The nanobody covered a stretch of β-strands on a YdhG-like domain-containing protein from Bacilli, together with neighbouring loops and part of a helix near the N-terminus. This surface mixed aromatic and aliphatic side chains with serines and charged groups.

Target sequence: MKTFQDYIETIDDMTHRRQFEEVIEWINKNYPDLDRVIKWNSPMYTMDDTFILGIDSAKKHMSISPEGKTMGIFKEEVEQAGYSQTNGLFRIKYSETVDYDLLKKMIDYNVEDKKGYEKFWR

Starting nanobody: QLQLVESGGGLVQAGGSMRLSCAASGFIGRYYMGWHRQAPGKQRELVAKIEYETPTYDDSVKGRFTISRDNTKNTVYLQMNSLKVEDTAVYYCAAFRNFFGALTLYWGQGTQVTVSS

Folding the sequences together gives this model.
């Protein structure tokens, strides 16, 4: 598995595939300077070889990780959006609306916080 | 939910060969695939796993067993050669994935392998 397109083709439900693609297209449009890589068979966005955001598809939801620090900062906003979460990720059911304002806040935070960062993980 | 179904087990004489198959209900390309075994009264133990294209084996089976995967058929294989009585166990197929601490682990129901002397 080498590209985001290779990953997207593994999503069997065609409605879910299109919903996943919409999120990817939104990120690409709003963050054209982020690099797209596949690591651990998962789509990841990076900046200067540092991790910014990972996204994965499950049967009924997308899982999104902005790294644990950012999960902690936005814990209450994730709760108010109605998404389940762990210390490392949150889940958007394919039956739910994507909160792009929240996603923007997380990505913007990571882009700023990781400027000059030299390691993949924070 | 991924479902895994093992087949190919049975009775074999020591020194013989057997091939196990694991059919998945969905795409396995995202998962690390593995074979585990459980002898009577023992804990389940890893026999072989394949991470992407790289296999790893328990020392007890190295050189005798070969794990492989066919993602187009959603199938994982275990070729077992030079079988020993000690290889007698229920063999389980497993699919494993870790995404930022969210662990996913699916098990098959198992297939019996009995090696007689």

All structures were computed, and whether a replacement strengthened, weakened or preserved binding was likewise judged by calculation rather than measurement. Residues are numbered sequentially along each chain, without an antibody numbering scheme.

In the starting model, the binder's CDR3 laid R97, F99 and F100 across the strands. F27 and R30 of CDR1 met the helix, and Y52 of CDR2 rested on the target's W40–N41 loop. Each trial altered the incumbent, the best design up to that point.

## Trial 1: positions 97 and 100

Engineered together into CDR3, R to G at position 97 and F to W at position 100 loosened predicted binding. R97 had formed a salt bridge with target D56 and a hydrogen bond with S42, while F100 had lain against target M44, F51, S65 and W121. The variant could not be placed reliably on the target. Glycine offers no charge and tryptophan may have been too large, but their effects could not be separated.

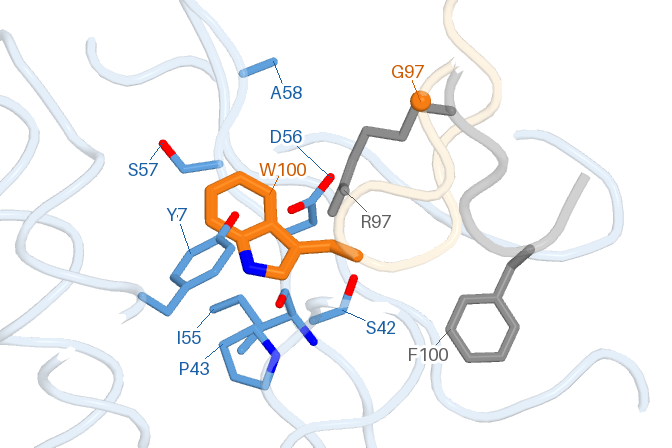
R to G at position 97 and F to W at position 100, laid onto the earlier pose, with old side chains gray, new ones orange and target residues, including S42 and D56, blue. The close-ups each come from a single predicted structure, whose polar contacts are dashed; the description keeps to bonds found in a majority of the models.

## Trial 2: position 102

A to E at position 102 yielded a binder predicted to grip more firmly than the incumbent. This CDR3 alanine had only grazed target L89 and R91. Glutamate formed a salt bridge with R91, hydrogen-bonded to target H61 and S63, and rested against L89, apparently supplying both the reach and the charge for this polar cluster. Binder Q1 and F27 also gained contacts with target K59 and D12, respectively. E102 was carried forward.

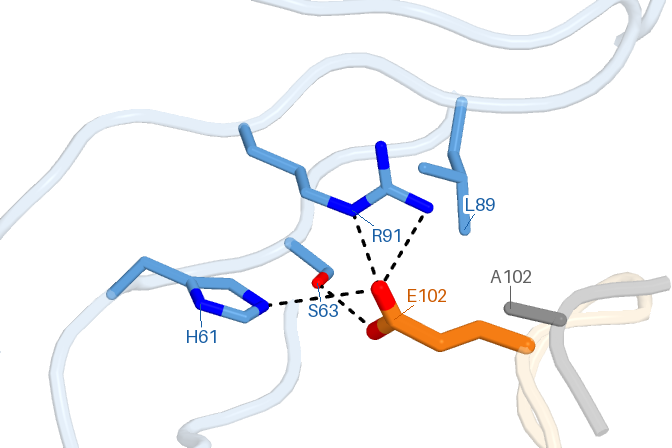
A to E at position 102, with target H61, S63, L89 and R91.

## Trial 3: position 102

The verdict on E to Q at position 102 was much poorer predicted binding. No trustworthy pose emerged to show what became of the contacts with target H61, S63, L89 and R91. Glutamine is about the size of glutamate but neutral, which suggested that the charge opposite R91 mattered.

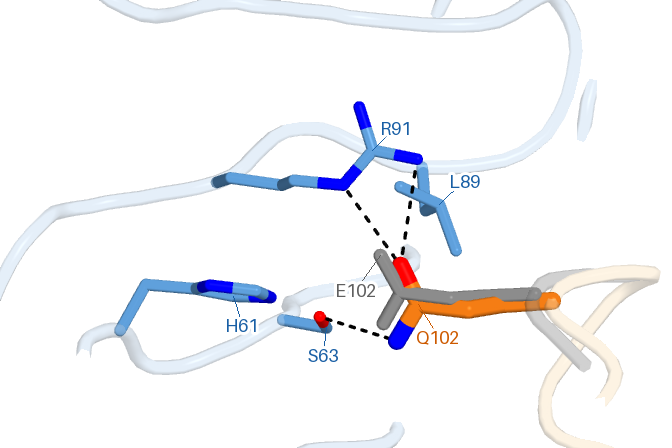
E to Q at position 102, with target H61, S63, L89 and R91.

## Trial 4: position 30

When R to F at position 30 was introduced into CDR1, modelled binding was greatly weakened. Arginine had lain along target Y7 and T10 and hydrogen-bonded to Y7 and the backbone of S57. The variant's placement was uncertain, but a phenyl ring cannot make those side-chain bonds and may also have fitted poorly.

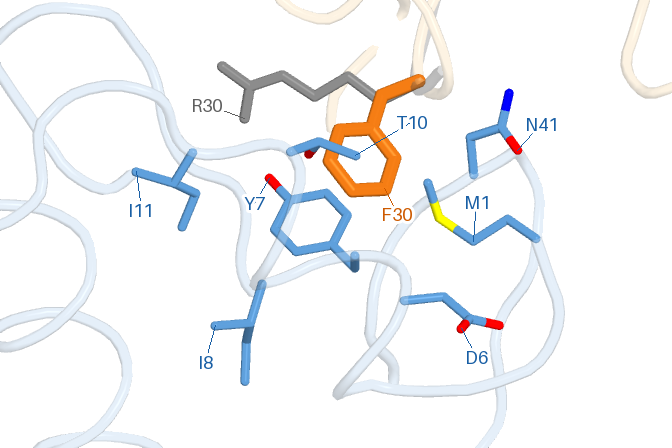
R to F at position 30, laid onto the earlier pose, with target Y7, T10 and N41.

## Trial 5: positions 52 and 97

With Y to E at position 52 and R to K at position 97, predicted binding went up. In CDR2, glutamate gave up tyrosine's packing and hydrogen bonds at target W40 and N41, instead touching M1 and bonding to its backbone. In CDR3, lysine kept arginine's bonds to target N41, S42 and D56, added one to the W40 backbone and lay against D56. Its compact charged tip may have suited the site, although neither replacement could be credited alone. Both were carried forward.

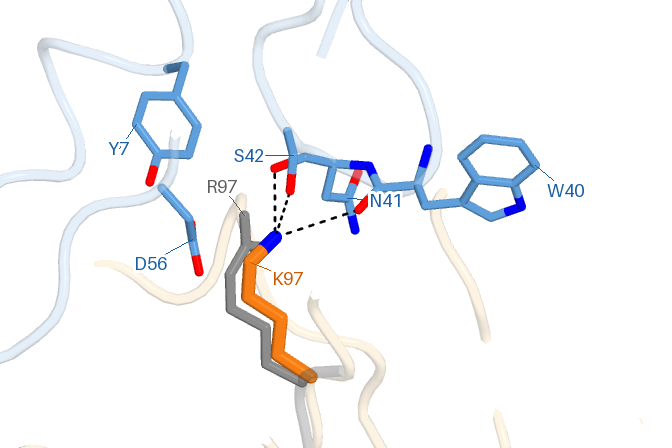
R to K at position 97, with target W40, N41, S42 and D56.

## Trial 6: position 99

Built into the incumbent, F to Q at position 99 sharply loosened predicted binding. The CDR3 ring had covered a broad patch that included target S42, G54, I55, D56, S63 and L89. Glutamine hydrogen-bonded to D56 and S63 but retained only the packing against L89. The binder shifted, and its R30 lost the bond to target S57. The new polar bonds seemed a poor exchange for a flat ring over the strands.

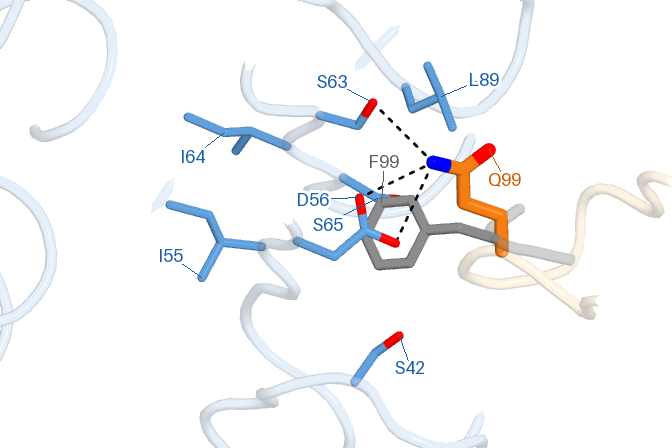
F to Q at position 99, with target S42, D56, S63 and L89.

## Trial 7: position 30

R to N at position 30 gave a binder expected to grip far less firmly. Arginine's contacts with target Y7, T10 and S57 disappeared, leaving asparagine just brushing N41. Although polar, it was probably too short to span the gap between helix and strand.

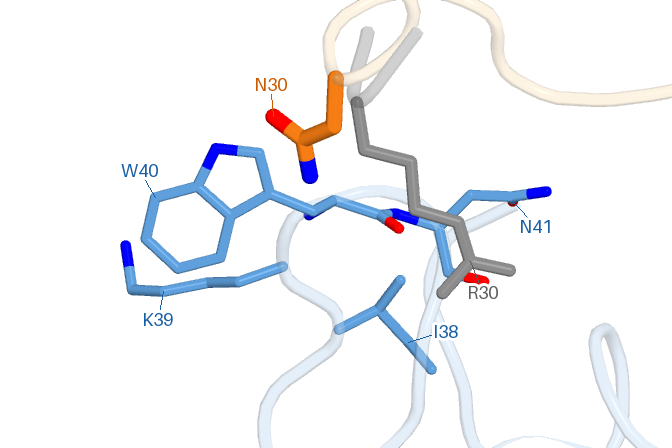
R to N at position 30, with the old binder laid onto the new pose near target K39, W40 and N41.

## Trial 8: positions 52 and 102

The result of E to W at both positions 52 and 102 was much poorer computed binding. W52 still touched target M1 but lost the backbone hydrogen bond. W102 leaned on target R91, without the salt bridge or the bonds to H61 and S63. Trial 3 made position 102 the likelier cause, though a cost at position 52 remained possible.

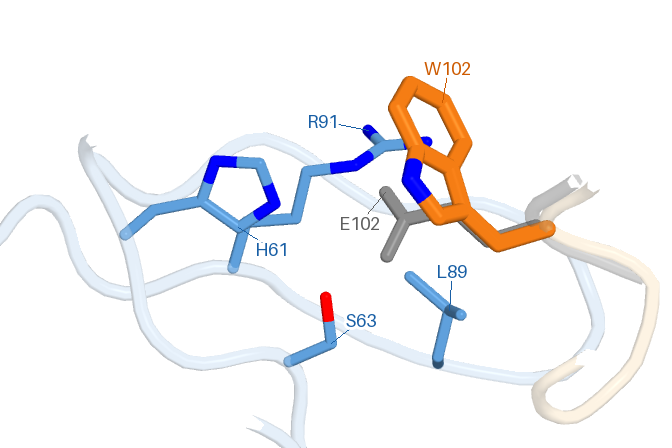
E to W at position 102, with target H61, S63, L89 and R91.

## Trial 9: position 97

When K to Y at position 97 entered the incumbent, predicted binding was weakened. Tyrosine hydrogen-bonded to target S42, D56 and the N41 backbone, but lysine's salt bridge to D56 and its bond to the W40 backbone were gone. A neutral donor apparently served this acidic spot less well than a cation, even though binder R30 now paired with D56.

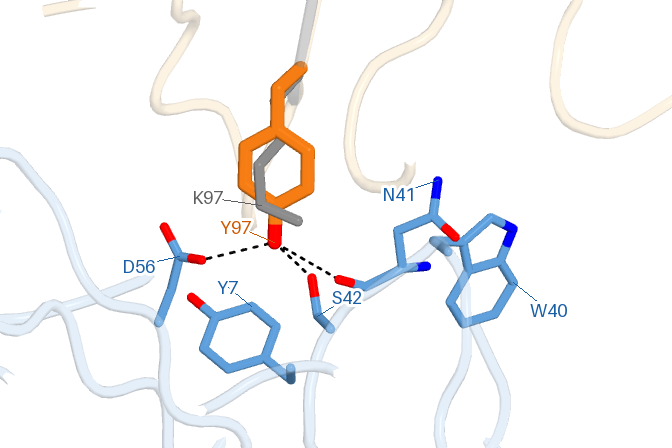
K to Y at position 97, with target W40, N41, S42 and D56.

## Trial 10: position 29

With G to K at position 29, predicted binding stayed level. The CDR1 glycine had scarcely reached target M1, T10 and N41. Lysine lay against M1 and T10, and neighbouring R30 gained hydrogen bonds. The cost of ordering a flexible side chain may have offset these additions, and the incumbent kept G29.

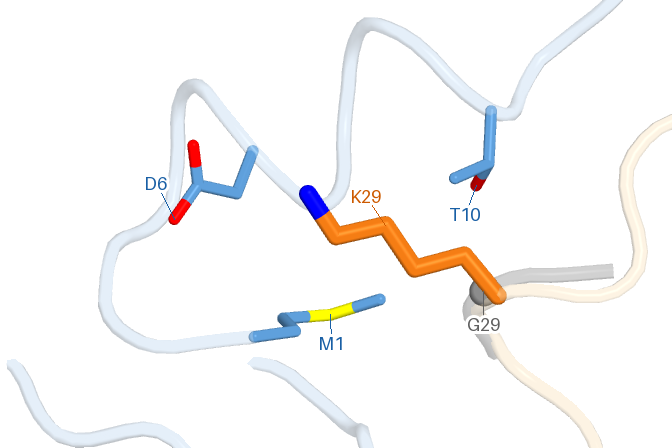
G to K at position 29, with target M1, D6 and T10.

## Trial 11: position 30

Placed in the incumbent, R to L at position 30 loosened modelled binding. Leucine nestled against target M1, Y7 and T10 and bonded to N41 through its own backbone, but lacked arginine's hydrogen bonds to Y7 and S57. Retained contact with the helix may explain why the loss was smaller than with asparagine or phenylalanine.

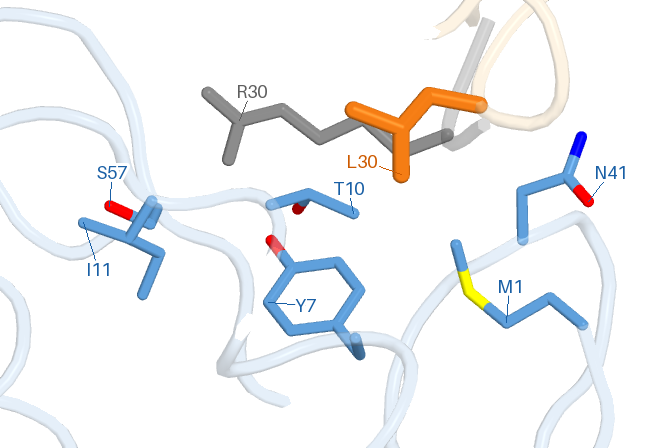
R to L at position 30, with target M1, Y7, T10 and S57.

## Trial 12: positions 52 and 102

E to V at position 52 and E to Y at position 102 yielded a binder with a far weaker predicted grip. Valine lost the contacts with target M1 and only skimmed N41. Tyrosine rested on target H61, forfeiting glutamate's hydrogen bonds and its salt bridge to R91. This again fitted a preference for an acid at position 102, without isolating it.

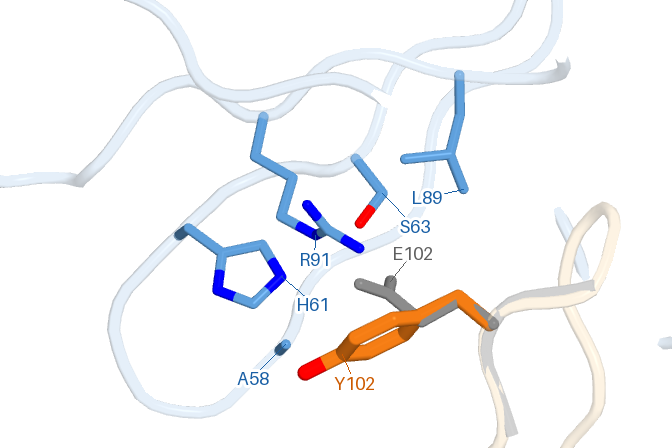
E to Y at position 102, with target H61, S63, L89 and R91.

## Trial 13: position 99

The verdict on F to S at position 99 was poorer predicted binding. The ring's broad packing gave way to a hydrogen bond with target D56. Binder F100 left target W121 and took up S42, G54 and I55. By letting the neighbouring ring cover part of the vacated patch, the small serine may have cost less than glutamine had.

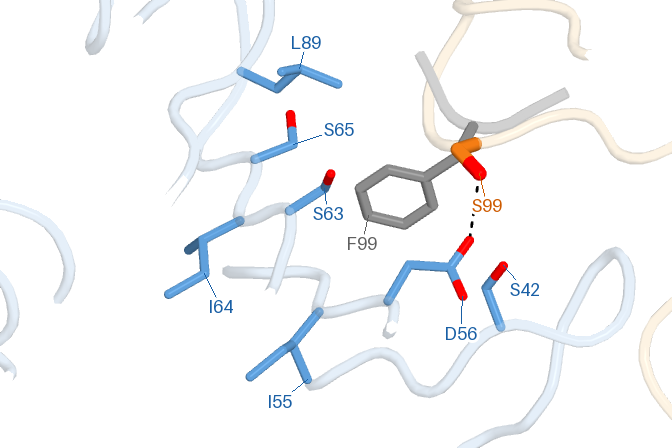
F to S at position 99, with target S42, I55, D56 and S63.

## Trial 14: position 32

When Y to N at position 32 was introduced into CDR1, predicted binding improved. Tyrosine had made only glancing contact with target W40 and N41, whereas asparagine hydrogen-bonded to N41. Binder E52 now bonded to the backbones of W40 and N41, and K97 settled against N41 while losing its bond to W40. The smaller residue perhaps let the binder fit this loop more closely. N32 was carried forward.

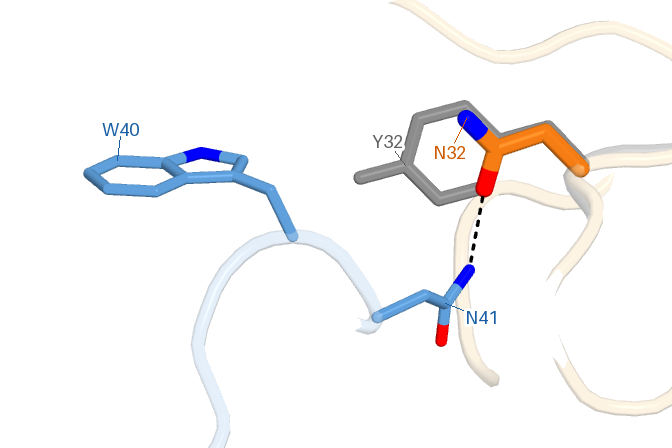
Y to N at position 32, with target W40 and N41.

## Trial 15: positions 32 and 99

With N to D at position 32 and F to L at position 99, predicted binding fell steeply. Aspartate kept the hydrogen bond to target N41, although binder E52 lost its own. Leucine touched target W40 and M44 instead of the patch around G54. Loss of the ring, a new negative charge near E52, or both could have been responsible.

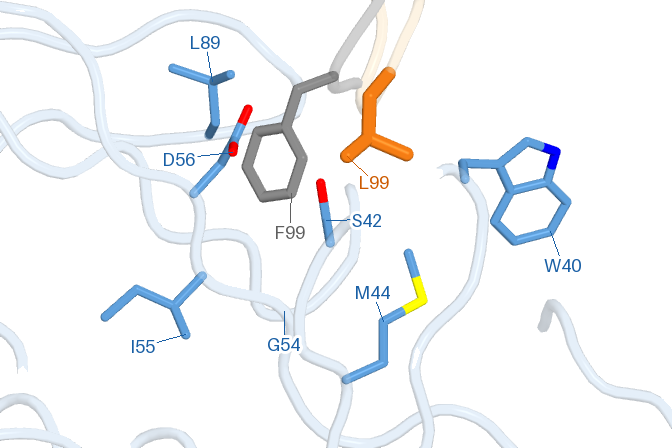
F to L at position 99, with target W40, M44, G54 and I55.

## Trial 16: position 52

Engineered into the incumbent, E to M at position 52 preserved predicted binding. Methionine exchanged glutamate's hydrogen bonds to the backbones of target W40 and N41 for packing against W40. The two ways of meeting the loop appeared roughly equivalent, and E52 was retained.

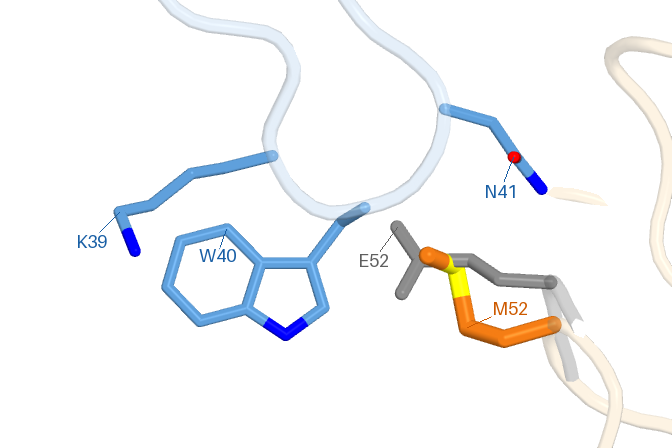
E to M at position 52, with target K39, W40 and N41.

## Trial 17: position 27

F to Y at position 27 gave a binder expected to grip about as firmly as the incumbent. The CDR1 ring stayed against target T10 but no longer touched D12. The added hydroxyl seemed to find no partner, and F27 remained.

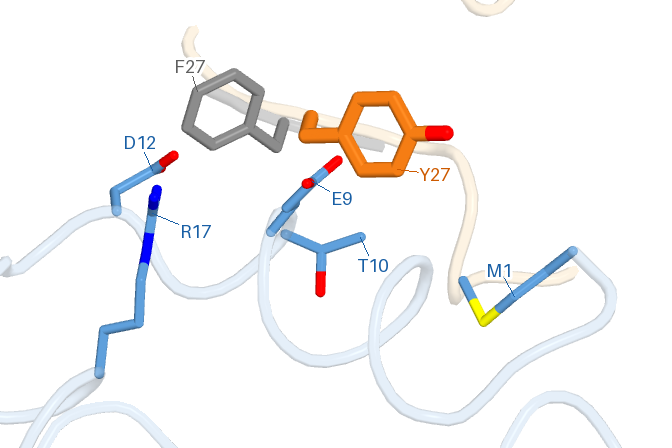
F to Y at position 27, with target E9, T10 and D12.

## The resulting design

The best design overall came from trial 14. It carried Y to N at position 32, Y to E at position 52, R to K at position 97 and A to E at position 102. Its predicted binding was far better than that of the start, and its interface was modelled with moderate confidence.

Final nanobody: QLQLVESGGGLVQAGGSMRLSCAASGFIGRYNMGWHRQAPGKQRELVAKIEEETPTYDDSVKGRFTISRDNTKNTVYLQMNSLKVEDTAVYYCAAFKNFFGELTLYWGQGTQVTVSS

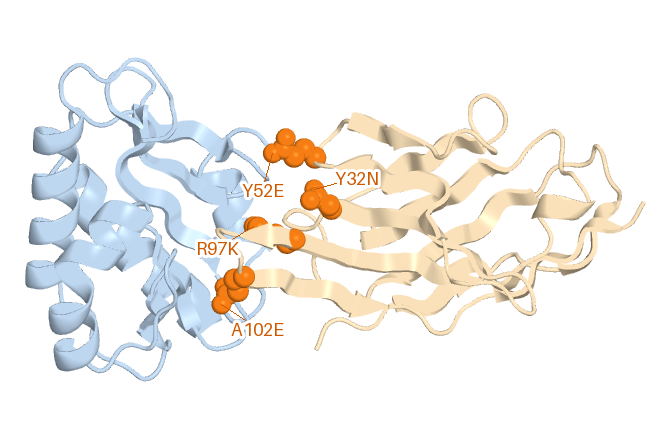
The final complex, with the target pale blue, the binder pale orange and side chains that differ from the start as orange spheres.

The predictions favoured a CDR3 with aromatic rings set between opposite charges. A cation at position 97, lysine in the best design, met target D56, and glutamate at position 102 met target R91, H61 and S63. Between them, F99 covered the strands around target G54. F100 lay against target M44, F51 and W121, though it was never varied alone.

In CDR1, they favoured the long arginine at position 30, beside target Y7, T10 and S57, and a small amide at position 32 for target N41. Positions 27, 29 and 52 each tolerated an alternative. The changes to avoid, by these predictions, were removing the charge at position 97 or 102, exchanging R30 for a shorter or nonpolar residue, and trading the ring at position 99 for a polar side chain, even one that made new hydrogen bonds.